Target, the divalent-cation tolerance protein CutA from a candidate division SR1 bacterium: MKILLTTYPNEAVKLRQLLTTLLKKKLIACANVMNYGKSYFLREGKIAKEEEKIILMKFPAAKEQELMSLIKELHPYDIPELIVLKPESIDNDYLKRGKEVTSE

Starting nanobody: EVKLVESGGGLVQPGGSLRLSCAASGSIADMKYMGWYRQTPGKQRDLVADIFASDIILYGDSVKGRFTISRDNTKNTVYLQMNSLKPEDTAVYYCYGKFLNRPEYWGQGTQVTVSS

Co-folded model of the target and the binder:
Amino acid sequence: MKILLTTYPNEAVKLRQLLTTLLKKKLIACANVMNYGKSYFLREGKIAKEEEKIILMKFPAAKEQELMSLIKELHPYDIPELIVLKPESIDNDYLKRGKEVTSE
Amino acid sequence: EVKLVESGGGLVQPGGSLRLSCAASGSIADMKYMGWYRQTPGKQRDLVADIFASDIILYGDSVKGRFTISRDNTKNTVYLQMNSLKPEDTAVYYCYGKFLNRPEYWGQGTQVTVSS
């Protein structure tokens, strides 16, 4: 199991459709949607701020390539933030749950 | 800049059909996605359908099974076939499109009225 960190604009209906698609395709076990912080970054040498949602998705490592391809297509940004995290450890009961919901 | 022009709206009886068109002023071959929202006065806009570059399609729950989105890249046009229309489908329908390295563009809207 790995975790995908991404951000998403404040478009609740479109986000729900994206997440529903990923869940139905069994590409992710779950998603946590965090309402909400500001993103701070440099744009043309100046501090910029954006309001957006932060998304954590748990997914089977074997499905990483398919998941990344689909998210890149369905995500509204030209270059979405897509950061894959590998947990050092996962509780065994939670890991079994994640495998069950993403099994074909 | 891409200009989007909707057409095909009008008055139709419940149970009837309409086909909306969204004509783009340039090529849609490089679209990230195009789609339709609808707006009833006093309510939040409602997602109708999105079509993506690979022809993956997402529908709003209230229209799934009744509406079909499609595209014709040779005519730079996206279509919305609306079947089994209900009074609650009455709204202004807006076409939009997102293209690589460009902002999202929106049409000016076309009125659809479903009334006996």

The site on CutA was mostly helical, running from Val13 to Lys25 and from Leu70 to Leu74, with Pro76, Tyr77 and Asp78 just beyond. The nanobody's CDR2 lay against Gln17, Glu73 and Leu74, its CDR1 reached Pro76, and its CDR3 met Asp78. Framework residues gathered near the target's Lys14 and Arg16. Numbering is sequential along each chain and follows no antibody scheme.

All structures and outcomes here were computed by a structure prediction model, and none was tested experimentally. Each candidate added a mutation to the incumbent, the best design up to that point.

## Candidate 1: Y33S

Tyr33, in the nanobody's CDR1, rested against the target's Pro76. Replacing it with serine was predicted to be severely damaging, and the model could no longer place the nanobody with confidence. Serine may have been too short to occupy this part of the interface, though no reliable structure was available to confirm that.

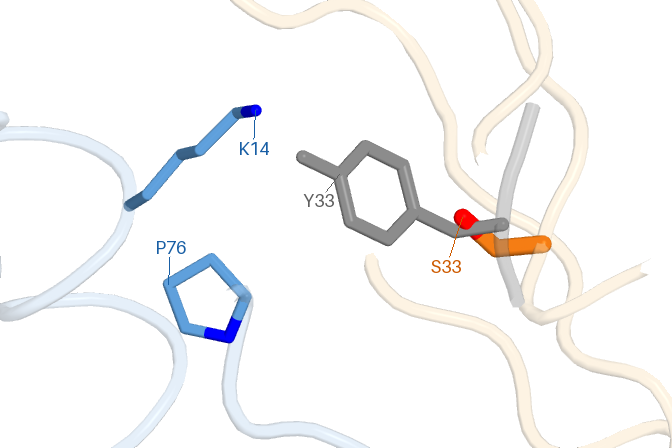
Y33S near the target's Lys14 and Pro76, with the old side chain in gray, the new one in orange and target residues in blue. Only one of the repeated predictions is pictured each time, with dashes for its possible hydrogen bonds; the text counts only contacts that most of the models share.

## Candidate 2: I56K

Ile56, in CDR2, packed against the target's Leu74. With lysine in its place, the nanobody was expected to be a much weaker binder. No dependable binding arrangement emerged. A long, charged side chain was probably a poor substitute for a compact hydrocarbon beside a leucine.

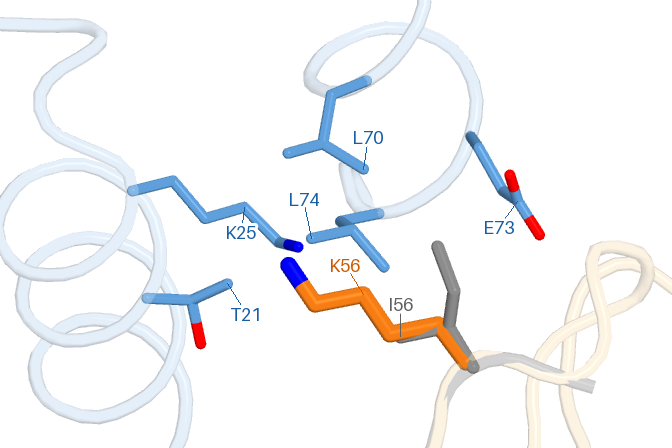
I56K laid onto the earlier design's pose, with the target's Thr21, Lys25, Leu70, Glu73 and Leu74.

## Candidate 3: F52S

The ring of Phe52, also in CDR2, lay against the target's Glu73 and Leu74. Shrinking it to serine was predicted to be tolerated, with no real gain, so the incumbent stayed.

Ser52 gave up Leu74 but still touched Glu73 and now hydrogen-bonded to it. The binder's Tyr33 picked up the Leu74 contact, while its Lys32 shifted its backbone hydrogen bonding from the target's Lys72 and Glu73 to Tyr77. These adjustments may have compensated for the missing ring.

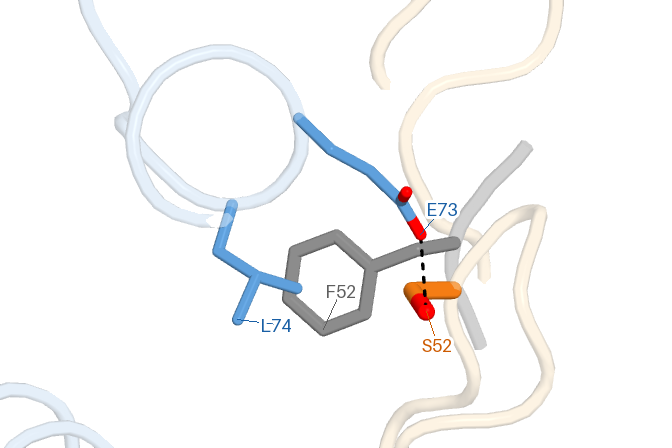
F52S beside the target's Glu73 and Leu74.

## Candidate 4: S54N

Ser54 in CDR2 hydrogen-bonded to the target's Glu73 through both its backbone and its side chain. Asparagine here was predicted to destabilize the complex.

Asn54 touched Glu73 and kept a side-chain hydrogen bond, but the backbone bond disappeared. The binder's Lys32 and Phe52 also lost contacts with Glu73. The larger amide probably kept the loop from settling as closely around the glutamate.

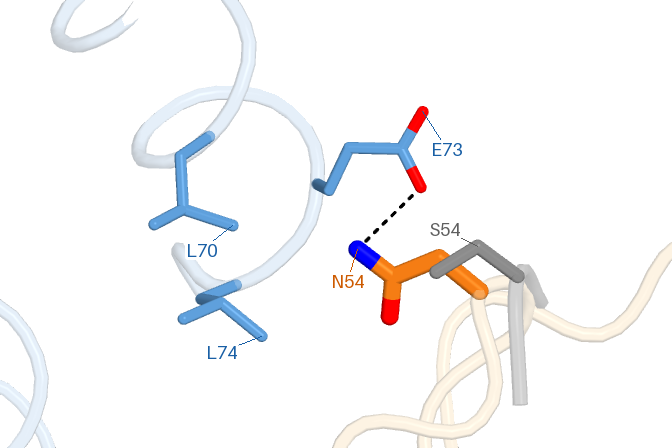
S54N with the target's Leu70, Glu73 and Leu74.

## Candidate 5: K98M

In CDR3, Lys98 formed a salt bridge with the target's Asp78. The change to methionine was predicted to be very harmful, leaving the nanobody's position uncertain. Methionine has much of lysine's reach without its charge, which suggested that the ionic pairing was what mattered.

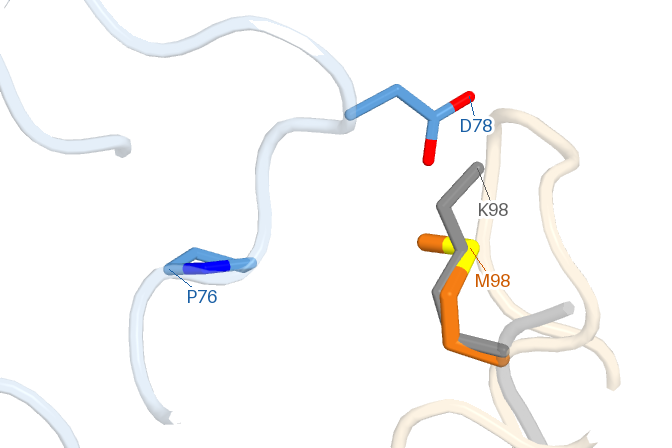
K98M near the target's Pro76 and Asp78.

## Candidate 6: Y33R

Arginine was next to replace Tyr33, the CDR1 residue lying on the target's Pro76. The prediction was for a far weaker binder, and the model found no convincing way to dock it. The broad, flat guanidinium group may have fitted poorly, but the starting contacts did not reveal the cause.

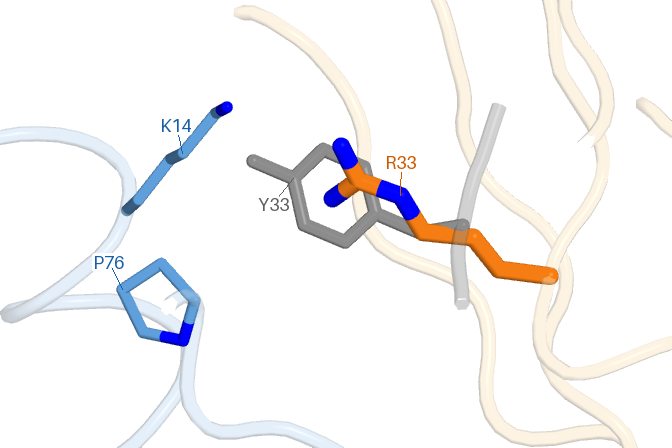
Y33R near the target's Lys14 and Pro76.

## Candidate 7: L58F

Leu58 in CDR2 touched only the target's Gln17. Enlarging it to phenylalanine was predicted to be advantageous, and this candidate became the incumbent.

Phe58 kept Gln17 and also reached Lys14, Leu18 and Leu74, bridging both helical stretches of the site. The ring probably covered nonpolar surface that leucine had left open. Elsewhere, the binder's Tyr37 gained a hydrogen bond to Lys14, its Leu47 lost touch with Val13, and its Lys64 no longer sat close to the target's like-charged Lys24.

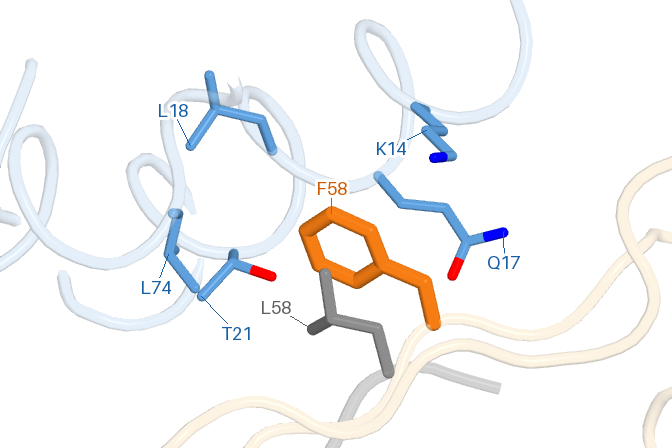
L58F among the target's Lys14, Gln17, Leu18, Thr21 and Leu74.

## Candidate 8: Y59Q

Tyr59 in CDR2 used its backbone to hydrogen-bond with the target's Gln17. Glutamine at this position was predicted to destabilize the complex severely, and no trustworthy pose remained.

The contact alone did not explain this, since glutamine offers the same backbone. The tyrosine ring may have supported the nanobody's own structure, holding that backbone and the adjacent Phe58 in place.

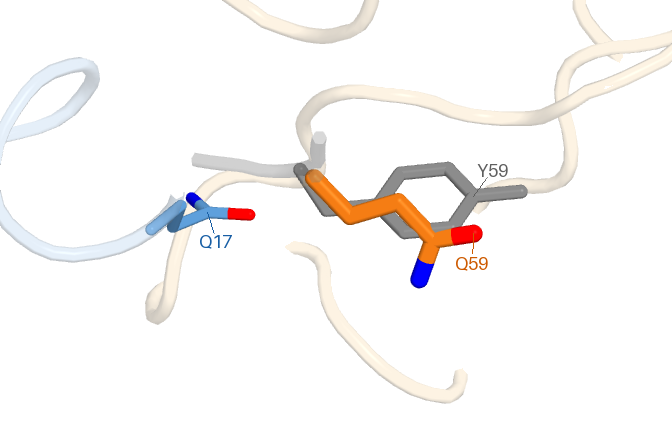
Y59Q laid onto the earlier design's pose, beside the target's Gln17.

## Candidate 9: L100I

Leu100 in CDR3 leaned on the target's Asp78. Its isomer isoleucine was predicted to be harmless, though it brought no improvement and was not kept.

Ile100 made no consistent contact with the target, and the binder's Asn101 lost its backbone hydrogen bond to Asp78. Both interactions apparently contributed little, in contrast to the salt bridge from Lys98.

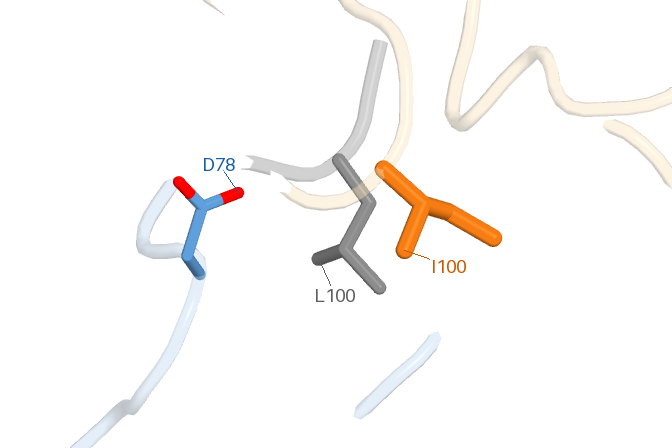
L100I near the target's Asp78.

## Candidate 10: F58D

The incumbent's Phe58 sat among the target's Lys14, Gln17, Leu18 and Leu74. Swapping it for aspartate was predicted to be highly damaging, and the complex lost any well-defined arrangement. Although Lys14 offered an opposite charge nearby, a short carboxylate was probably unable to cover the leucines and costly to bury against them.

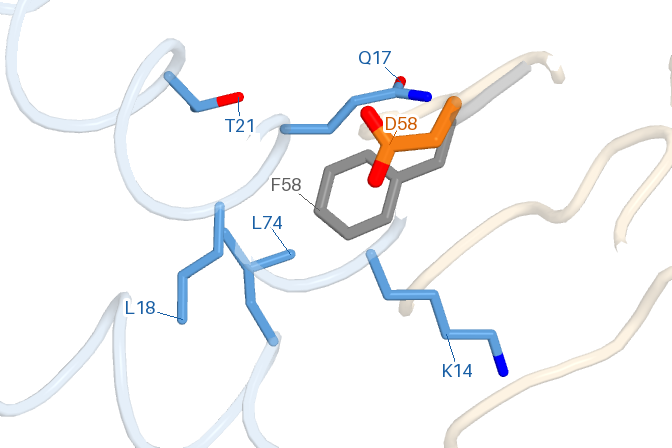
F58D laid onto the earlier design's pose, with the target's Lys14, Gln17, Leu18, Thr21 and Leu74.

## Candidate 11: F58S

This mutation put serine in place of the same Phe58 ring that spanned the target's helices. A much weaker binder was expected, again without a reliable pose. Because serine is neutral, the result suggested that losing the nonpolar bulk was enough to do the harm, even with no charge added.

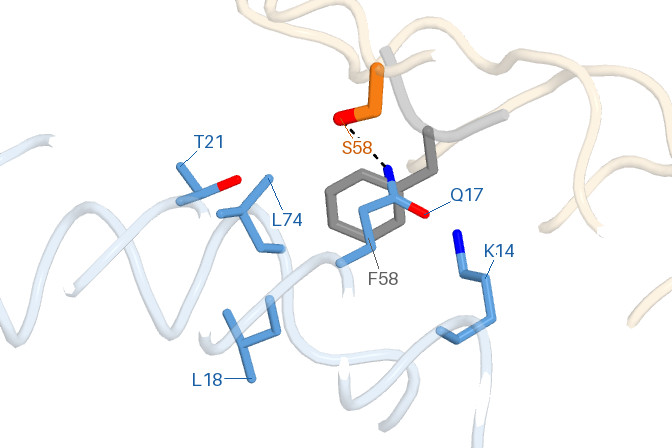
F58S among the target's Lys14, Gln17, Leu18, Thr21 and Leu74.

## Candidate 12: I56L

Ile56, the CDR2 residue against the target's Leu74, was changed to leucine, which moves a branch one carbon farther from the backbone. This was predicted to be strongly destabilizing for the complex.

Leu56 still touched Leu74, but the surrounding interface loosened. The binder's Phe58 lost Leu18, its Tyr37 lost the hydrogen bond to Lys14, and the backbone of its Ala53 lost a bond to Glu73. Hydrophobicity alone seemed insufficient: isoleucine's shape probably helped seat the whole loop.

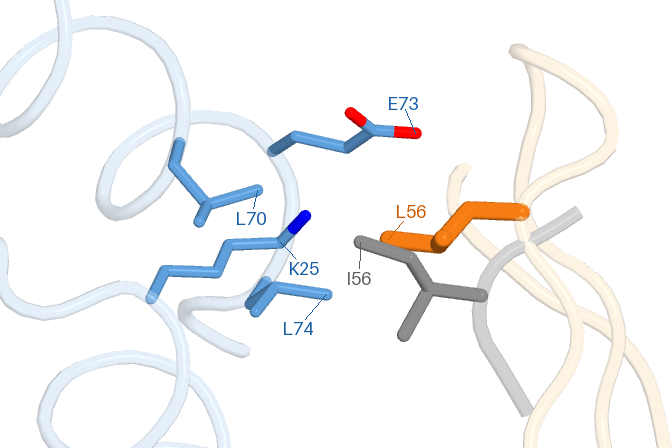
I56L with the target's Lys25, Leu70, Glu73 and Leu74.

## Candidate 13: F52P

Proline replaced Phe52, which packed against the target's Glu73 and Leu74. The mutation was predicted to be very harmful, and the model could not settle on a bound position.

Since serine had been tolerated, loss of the aromatic ring was an unlikely explanation. Proline restricts the backbone and removes its amide hydrogen, so it may have distorted CDR2 just ahead of the residues that gripped Glu73.

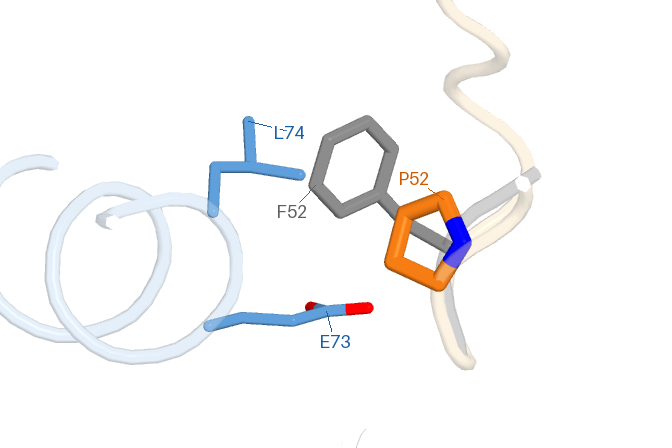
F52P beside the target's Glu73 and Leu74.

## Candidate 14: R102K

Arg102 in CDR3 only grazed the target's Asp78. Lysine there was predicted to leave binding essentially unchanged, and the incumbent was retained.

Lys102 was just as marginal a contact. The binder's Tyr37 gained a hydrogen bond to the target's Glu11, without evident benefit. Exchanging one positive residue for another at the rim probably altered little that mattered.

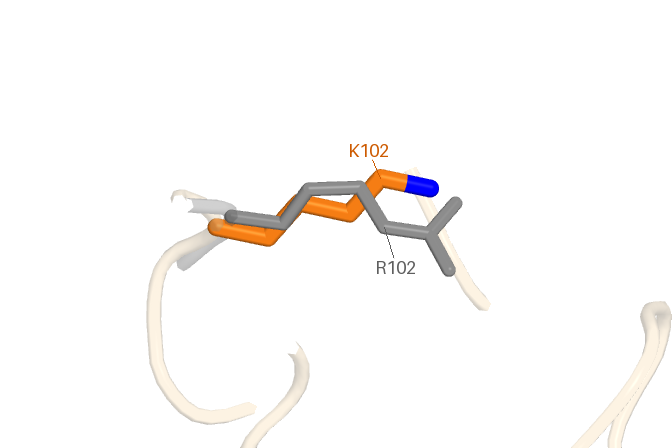
R102K, with no target residue close enough to be drawn.

## Candidate 15: F58N

Asparagine was substituted for Phe58, whose ring contacted the target's Lys14, Gln17, Leu18 and Leu74. Heavy damage was predicted, and the docking became uncertain. An amide could in principle hydrogen-bond with Gln17, but like aspartate and serine, asparagine probably offered too little nonpolar surface for this patch.

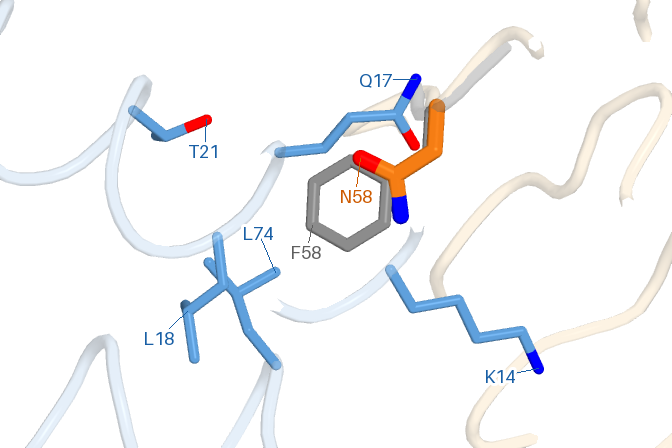
F58N among the target's Lys14, Gln17, Leu18, Thr21 and Leu74.

## Candidate 16: Y33K

Tyr33, still resting on the target's Pro76, was changed to lysine. This candidate was expected to be a stronger binder and took over as the incumbent, carrying L58F with it.

Lys33 left Pro76 and lay near the target's Lys14, a pairing of like charges that would ordinarily be unfavorable. The binder's Lys32 also lost Pro76 and its hydrogen bonds to the backbone of Lys72 and Glu73. Meanwhile, the binder's Ile56 gained contact with Leu70, and its Asp61 with Val13.

A small shift in seating may have favored this packing, but the contacts did not clearly explain the gain. Serine and arginine had been tried before Phe58 was introduced, so the difference from them could reflect the background as well as the side chain.

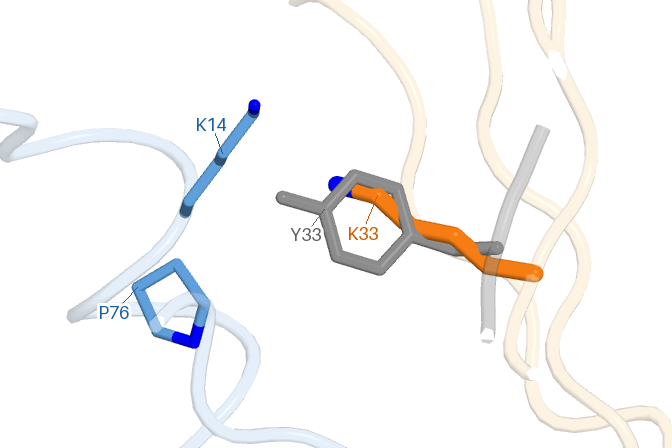
Y33K near the target's Lys14 and Pro76.

## Candidate 17: I56T

In the incumbent, Ile56 packed against the target's Thr21, Leu70 and Leu74. Threonine, which branches at the same carbon but is smaller and polar, was predicted to be harmful, so isoleucine stayed.

Thr56 held on to Leu74 alone. Together with the lysine and leucine results, this suggested that the position needed isoleucine's combination of branching, reach and nonpolar character.

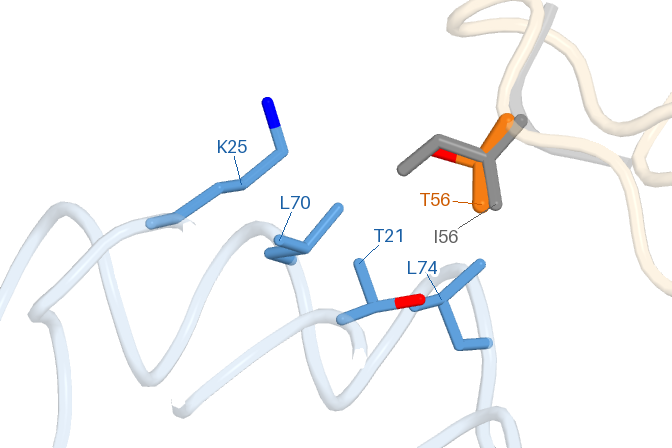
I56T with the target's Thr21, Lys25, Leu70 and Leu74.

## The final design and what CutA favored

The best design was candidate 16, carrying Y33K+L58F. It was expected to be a much stronger binder than the starting nanobody, although the modelled interface was only moderately certain.

Final sequence: EVKLVESGGGLVQPGGSLRLSCAASGSIADMKKMGWYRQTPGKQRDLVADIFASDIIFYGDSVKGRFTISRDNTKNTVYLQMNSLKPEDTAVYYCYGKFLNRPEYWGQGTQVTVSS

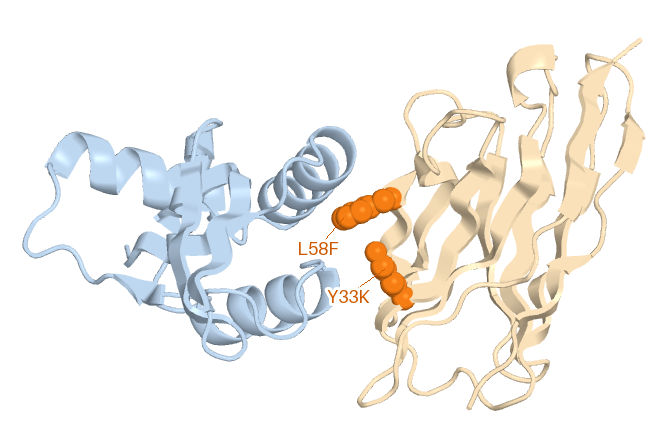
The whole final complex, with the target in pale blue, the binder in pale orange and the side chains changed by Y33K+L58F as orange spheres.

The predictions favored an interface centered on CDR2. Binder position 58 did best with a large aromatic ring reaching across the target's Lys14, Gln17, Leu18 and Leu74, and position 56 with isoleucine against Thr21, Leu70 and Leu74. Around that nonpolar core, they favored a small serine at 54 to hydrogen-bond with Glu73, tyrosine at 59 with its backbone bonded to Gln17, and a positive lysine at 98 paired with Asp78. In the framework, Tyr37 bonded to the target's Lys14 and Asp61 to Arg16, though neither binder residue was varied.

Lysine was the preferred residue at binder position 33 alongside Phe58, for reasons that remained unclear. Position 52 accepted phenylalanine or serine, and positions 100 and 102 allowed conservative swaps. The predictions argued against small polar or acidic residues at 58, even close substitutes for isoleucine at 56, proline at 52, asparagine at 54, glutamine at 59, serine or arginine at 33 in the starting background, and removing the charge at 98.